Interviewer: A loop tryptophan sits among the aromatic side chains of this site on a Streptomyces PPOX class F420-dependent oxidoreductase. The target is: MSLQDFARSEYVSLTTYRKNGTPVATPVWAAADGNELFVWTKTDSWKIKRLRNDTRVRVTVCDMRGRVAEGAPSAEGTGRLLDEQGTAGVRRVMARKYTWKYWLLDYPAMIVRLGKRQHTGIAITF

The starting 86-residue minibinder is: MIDEIRAALEALAAANDDTEEAARKRLMDVIENIAREGSAEEALEAYILLGEHSDVFSDGSHFVSFSRLLLEKYLEKKEEEKKEKQ

Co-folded model of the target and the binder:
């Protein structure tokens, strides 16, 4: 169980499942708050559609391309789709993790631009 | 190079559940090639184009990461140009 490892990594591979059980892994940003891991993604994305049918997830530390190193931290868990209030909280948690020195001015503005489309927060418990 | 990234962005926008992964990987490959082989001007143009098409990304992580990659490469290439003039 490596919530701290997920919180430290820029990317984690989030595995969600199709109705037929086929796993689909997508590299995503994730941030920890309390004992949960949060993901912020577009409401109309395929990962949200898959989570509506199957709440199982697998989380694995990866790079930007989704590549997984030997021994990378990995855990199985359950993903819960959050309402508008919960999602607003996740957006703030994500912004806090992913702001950083020289790029601070660019990253908050980029996150605001991405907010043009409706997003849904995912709360993951392990 | 810019025509390639525009086509890749349009392909990702049109992708379905079965094709999204391949379209995303195609876009990644095009962006990384521009960052590696493109001029400073091409990197900057790609950066601007991603901003104009940010809504094709299913989440914000790849938009931000690729935007950062292109901007970093633009700055790196401009610094190289300064050293050549010294």

How should we read its mutants?

Designer: Structures and outcomes alike are computed, so experiments might disagree. Each mutant is compared with the parent sequence, the best design so far. Substitutions are always in the binder, and the residues they touch are the target's.

Interviewer: In helix 3, V56 grazes target K42. In helix 4, S65 hydrogen-bonds to Y11 and R68 rests on Y107. Does V56A+S65Y+R68S weaken or strengthen binding?

Designer: Neither; predicted binding is steady, so the parent sequence stays. Those contacts go, though Y65 still meets target M64. A new hydrogen bond from binder D59 to T41 may help compensate.

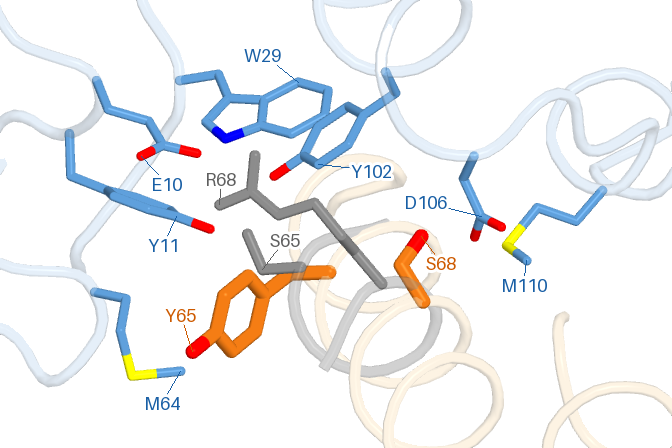
S65Y+R68S near target Y11, M64 and Y102, with old side chains gray, new ones orange and target residues blue. These views use one predicted model apiece and draw its polar contacts as dashes; the text follows the consensus of the predictions, so the two can differ.

Interviewer: In helix 4, S61 touches target Y11 and W29, and H62 touches Y11 and P27. Verdict on S61Y+H62W?

Designer: Neutral in the prediction, and not adopted. Y61 spreads across target Y11, P27, V28 and W29 while W62 loses contact, so gain and loss may cancel.

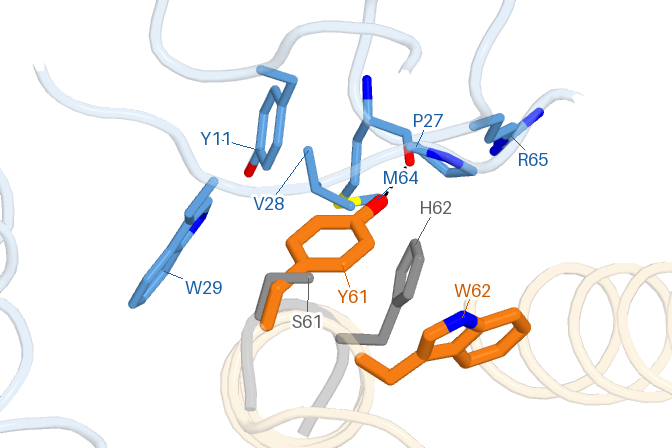
S61Y+H62W near target Y11, P27, V28 and W29.

Interviewer: R24 in helix 2 skims target P27, Y47 in helix 3 meets M110, and S61 contacts Y11 and W29. Predict the consequence of R24F+Y47V+S61L.

Designer: Probably no change in modelled engagement, so nothing carries forward. F24 settles on target P27, but V47 loses M110 and L61 keeps only W29, apparently an even trade.

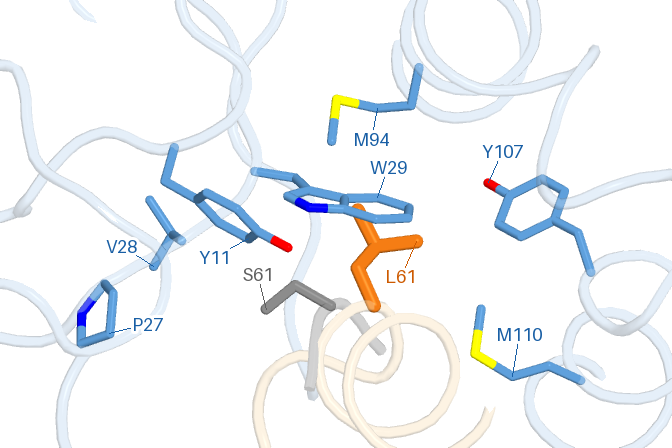
S61L beside target Y11 and W29.

Interviewer: K25 in helix 2 brushes target R65. In helix 4, V64 touches W29 and Y107, and R68 touches Y107. Keep, cut or indifferent on K25L+V64F+R68Y?

Designer: Keep; predicted binding improves greatly, making this the parent sequence. F64 adds target Y102, M110, I111 and L114. Y68 lies against Y102, L104 and L105 and hydrogen-bonds to W103, while L25 stays marginal. The rings plausibly cover hydrophobic surface that valine and arginine leave open, though no substitution is tested alone.

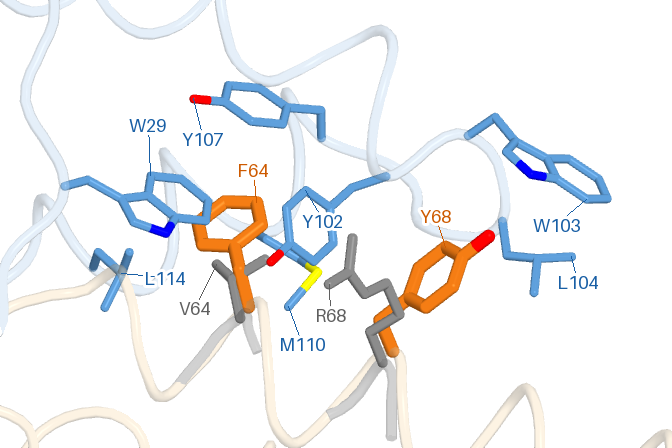
V64F+R68Y among target W29, Y102, W103, L104 and M110.

Interviewer: In helix 2, E20 grazes target W46 and L25 grazes R65. D55 in helix 3 contacts K42 and R117. Sort E20R+L25F+D55E: stronger binder, weaker binder or no change?

Designer: A much weaker binder, as modelled. F25 gains target R65, but E55 loses R117, and binder F64 leaves Y107, M110 and I111. That distant loss may matter, though its cause is unclear.

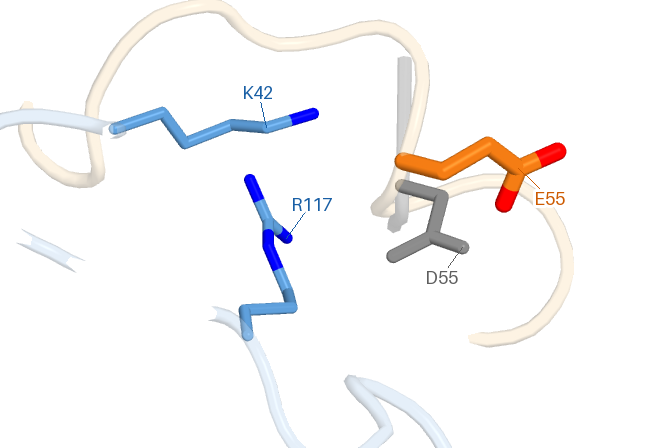
D55E beside target K42 and R117.

Interviewer: R24 now rests on target P27, F64 fills the hydrophobic patch by W29, and Y68 lines the Y102 to L105 loop. Does R24Q+F64A+Y68E weaken or strengthen binding?

Designer: It sharply weakens predicted binding. Q24 detaches, A64 retains only target W29, and E68 loses the W103 hydrogen bond. Its new salt bridge to K101 seems a poor substitute for buried aromatic surface.

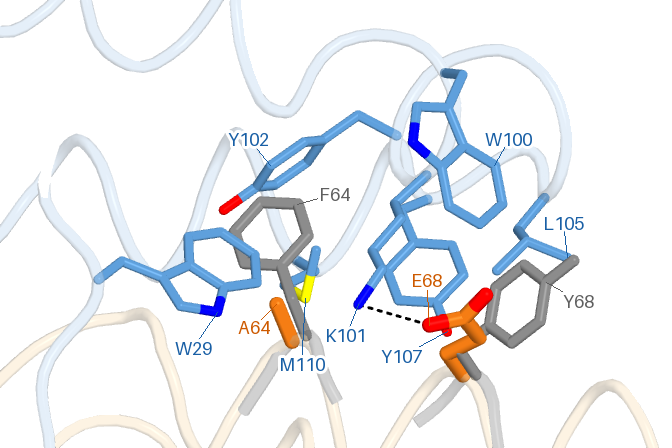
F64A+Y68E near target W29, K101, Y102 and L105.

Interviewer: G51 and S54 in helix 3 only skim target R113, and G60, starting helix 4, skims L114. Verdict on G51V+S54A+G60P?

Designer: Predicted to be beneficial, and it becomes the parent sequence. V51 meets target M110 and R113, A54 meets R113, and P60 nestles against W29 and W40. Compact nonpolar groups probably fill gaps, and replacing glycines may also stiffen the backbone.

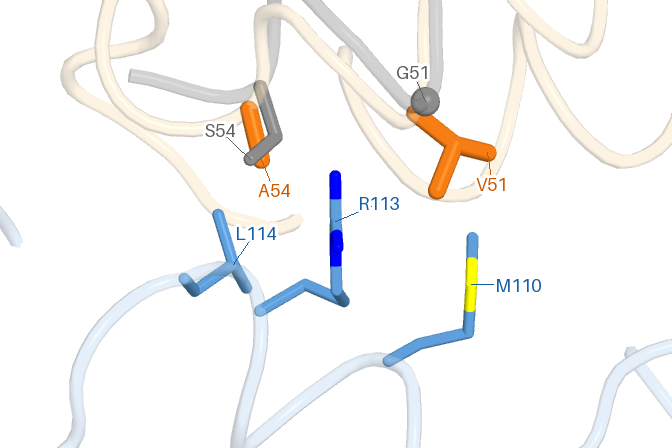
G51V+S54A beside target M110, R113 and L114.

Interviewer: M28 in helix 2 lies on target M64 and R65. In helix 3, Y47 touches L105 and E52 brushes R113. What follows from M28A+Y47F+E52Y?

Designer: Much weaker engagement is expected. F47 and Y52 keep similar contacts, but A28 loses target M64, and binder V51 and A54 come off R113. Thinner packing along both helices may be responsible.

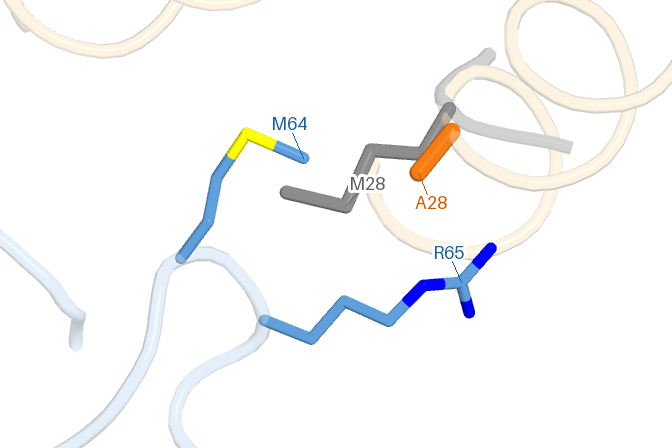
M28A beside target M64 and R65.

Interviewer: Loop residue D59 hydrogen-bonds to target T41 and pairs with K47, while E52 grazes R113 and F66, in helix 4, grazes M64. Your call on E52R+D59F+F66L?

Designer: Cut; computed binding worsens greatly. R52 gains a backbone hydrogen bond to target R113 and L66 stays marginal. F59 leans on V28 and T41 but cannot replace aspartate's polar bonds, a likely cost.

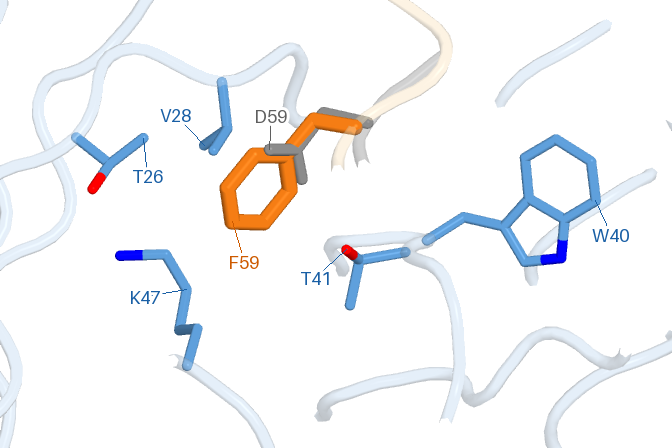
D59F near target V28, T41 and K47.

Interviewer: D59 holds target T41 and K47, and S61 fits against Y11, V28 and W29. Which bin for D59L+S61W: stronger, weaker or unchanged?

Designer: Far weaker, by prediction. The binder finds no reliable placement, so there are no contacts to interpret. Losing polar bonds while adding bulk nearby could spoil the fit.

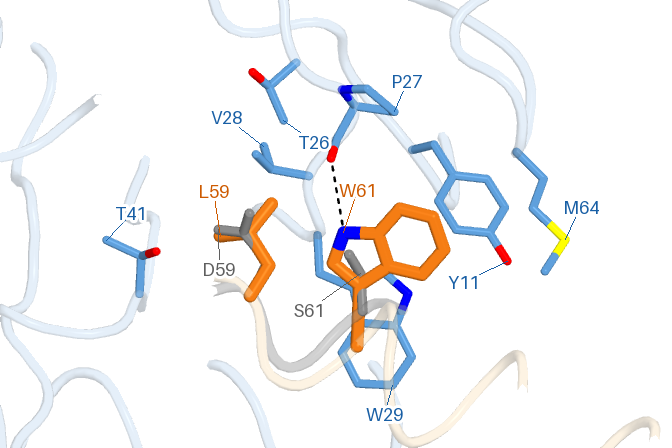
D59L+S61W near target Y11, V28, W29 and T41.

Interviewer: Loop residue N16 hardly reaches target W46, and I31 in helix 2 has no lasting target contact. Does N16G+I31V weaken or strengthen binding?

Designer: It strengthens predicted binding and becomes the parent sequence. Neither position gains contacts. Binder D17 now presses against target R18, while binder D18 loses its salt bridge there. The contacts don't explain the improvement.

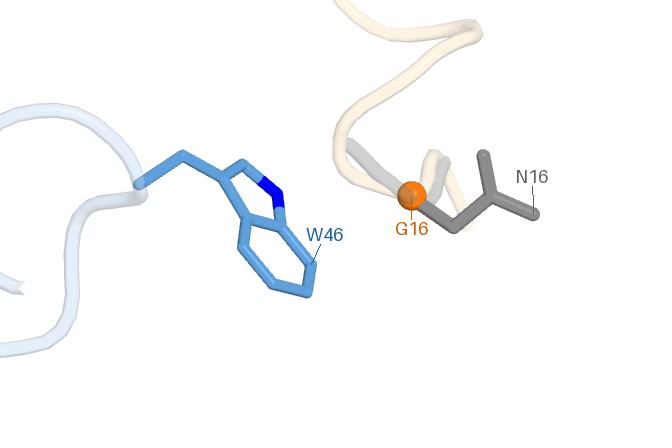
N16G beside target W46.

Interviewer: Along helix 4, F64 occupies the hydrophobic patch, S65 hydrogen-bonds to target Y11 and Y102, and E72 touches L104. Verdict on F64G+S65F+E72W?

Designer: Severely detrimental, as computed. G64 only brushes target L105, F65 keeps M64 without the hydrogen bonds, and W72 loses contact. Emptying the patch probably hurts, and glycine may also loosen the helix.

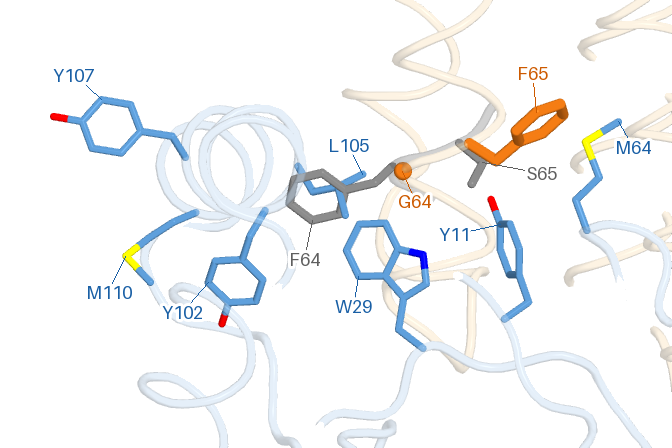
F64G+S65F near target Y11, M64, Y102 and L105.

Interviewer: M28 covers target M64 and R65, P60 meets W29 and W40, and F64 spans the patch. Predict the consequence of M28R+P60A+F64W.

Designer: Probably much weaker engagement, and the modelled pose shifts. R28 puts positive charge beside target R65, A60 loses W40, and W64 keeps only W29 and Y102. Repulsion and an oversized ring could both contribute.

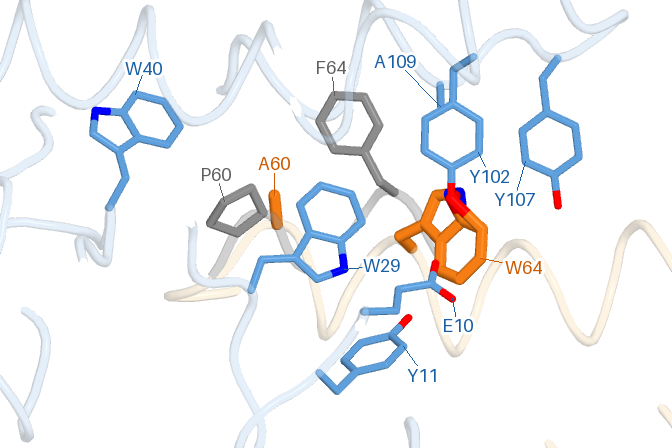
P60A+F64W near target W29, W40 and Y102.

Interviewer: E20 rests on target W46, Y68 lines the Y102 loop, and L75, further along helix 4, touches L104. Keep, cut or indifferent on E20D+Y68I+L75I?

Designer: Cut; predicted binding falls steeply. D20 retains target W46, but neither isoleucine makes lasting contact. They seem to lack the reach or shape for that loop, and I68 has no hydroxyl to offer.

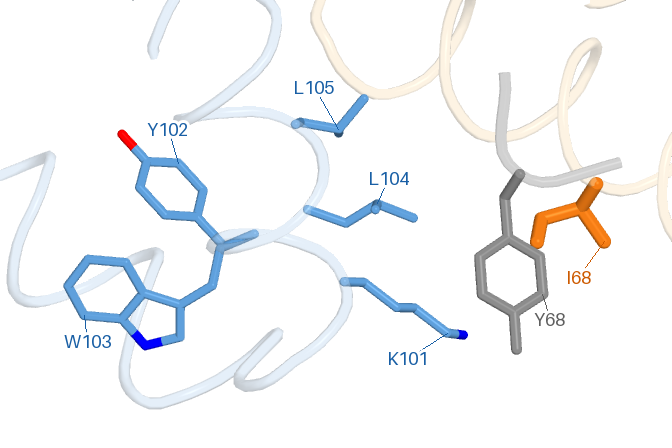
Y68I beside target Y102, W103, L104 and L105.

Interviewer: M28 sits on target M64 and R65, and D59 bonds to T41 and K47. Where do you sort M28L+D59N?

Designer: Under no predicted change, so the parent sequence stands. L28 keeps the same partners, and N59 hydrogen-bonds to target T26, T41, K47 and the P27 backbone. This suggests hydrogen bonding can stand in for charge at binder position 59.

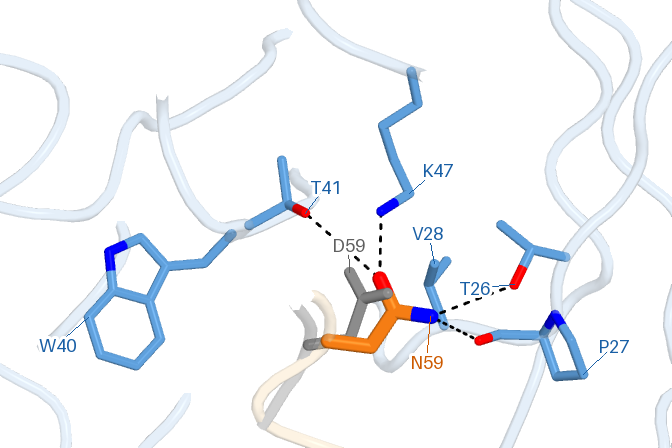
D59N among target T26, P27, T41 and K47.

Interviewer: Loop residue A15 skims target W46, E32 in helix 2 pairs with R65, and D55's backbone bonds to K42. Does A15E+E32D+D55L weaken or strengthen binding?

Designer: It weakens modelled binding, although all those contacts survive. Binder E20 trades target W46 for a salt bridge with R50, which doesn't clearly account for the decline.

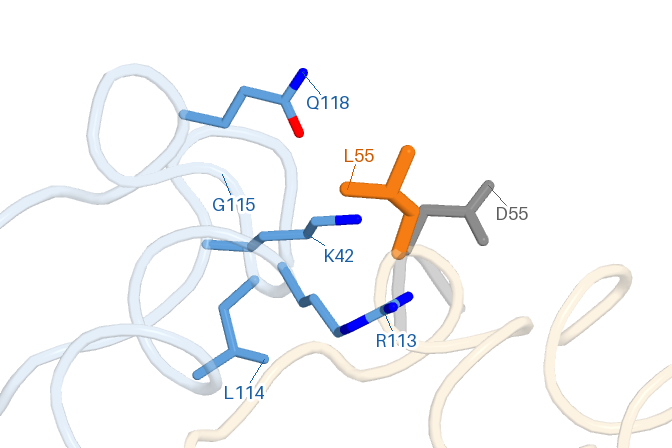
D55L near target K42, R113 and L114.

Interviewer: E52 brushes target R113, D55 has that backbone bond to K42, and F64 fills the patch. Verdict on E52D+D55E+F64M?

Designer: Neutral by prediction, and not carried forward. D52 forms a salt bridge with target R113, E55 keeps K42, and M64 covers the patch except I111 and L114. Flexible methionine seems a workable replacement, though the new bridge could mask a cost.

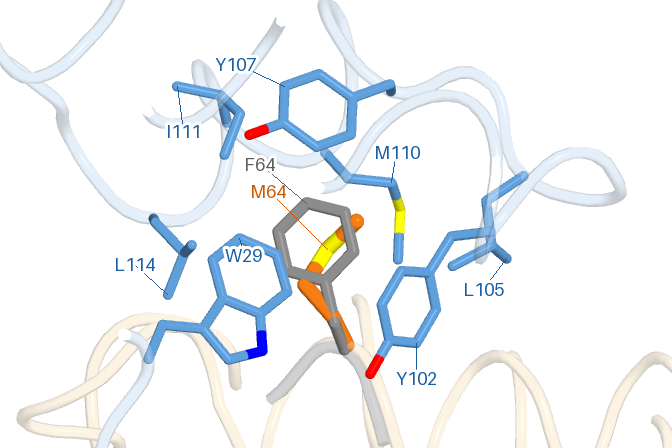
F64M among target W29, Y102, L105, Y107 and M110.

Interviewer: Loop residue D17 forms salt bridges with target R18 and R50, D18 grazes R18, and A54 meets R113. What does D17W+D18E+A54Y do to engagement?

Designer: It is expected to be much weaker. W17 lies on target R18, V24 and W46 without the salt bridges, and E18 detaches. Y54 adds L114 and R117, but that apparently cannot offset lost charge pairing and packing elsewhere.

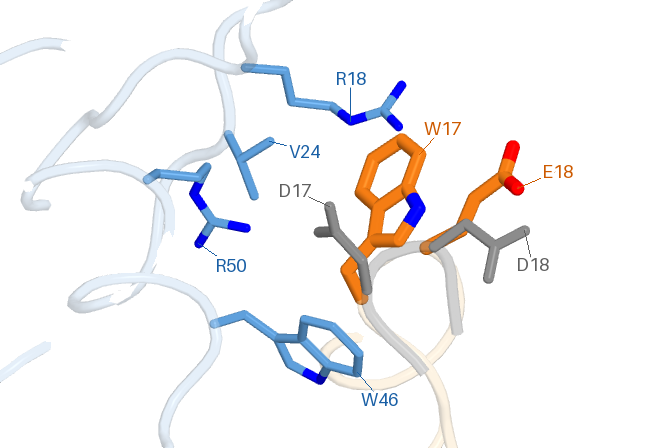
D17W+D18E near target R18, V24, W46 and R50.

Interviewer: P60 sits against target W29 and W40, F64 in the patch, and Y68 along the Y102 loop. Your call on P60F+F64V+Y68R?

Designer: Cut; computed binding is far worse. F60 keeps proline's partners, but V64 reaches only target W29 and R68 makes no lasting contact. Restoring these starting residues probably gives up the coverage their aromatic replacements provide.

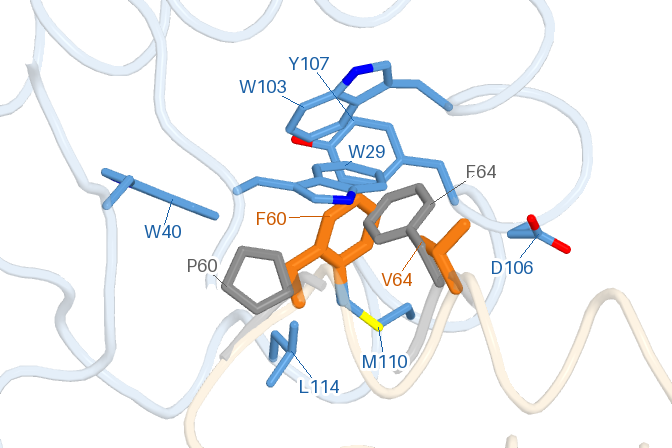
P60F+F64V near target W29, W40, Y107 and M110.

Interviewer: Which design comes out best overall?

Designer: The one combining K25L+V64F+R68Y, G51V+S54A+G60P and N16G+I31V. It has a confidently modelled interface and is predicted to bind far better than the start. Its sequence is: MIDEIRAALEALAAAGDDTEEAARLRLMDVVENIAREGSAEEALEAYILLVEHADVFSDPSHFFSFSYLLLEKYLEKKEEEKKEKQ

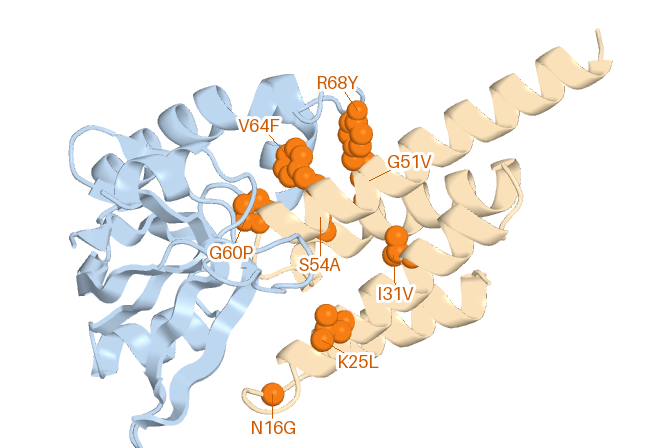
The final complex, with the target pale blue, the binder pale orange and side chains that differ from the start as orange spheres.

Interviewer: What does this target want from a binder?

Designer: The predictions favor a helix that covers the hydrophobic surface around target W29 and the Y102 loop. On the binder, that means phenylalanine, or perhaps methionine, at 64 and tyrosine at 68, supported by compact nonpolar residues at 51, 54 and 60 and methionine or leucine at 28.

Around that core they favor polar partners: aspartate at 17 for target R18 and R50, aspartate or asparagine at 59 for T41 and K47, and acids retained near R65.

Because substitutions come in groups, individual roles remain inferences. Still, the predictions argue against small residues or tryptophan at binder position 64, losing the ring at 68, hydrophobic replacements at 17 or 59, and alanine or positive charge at 28.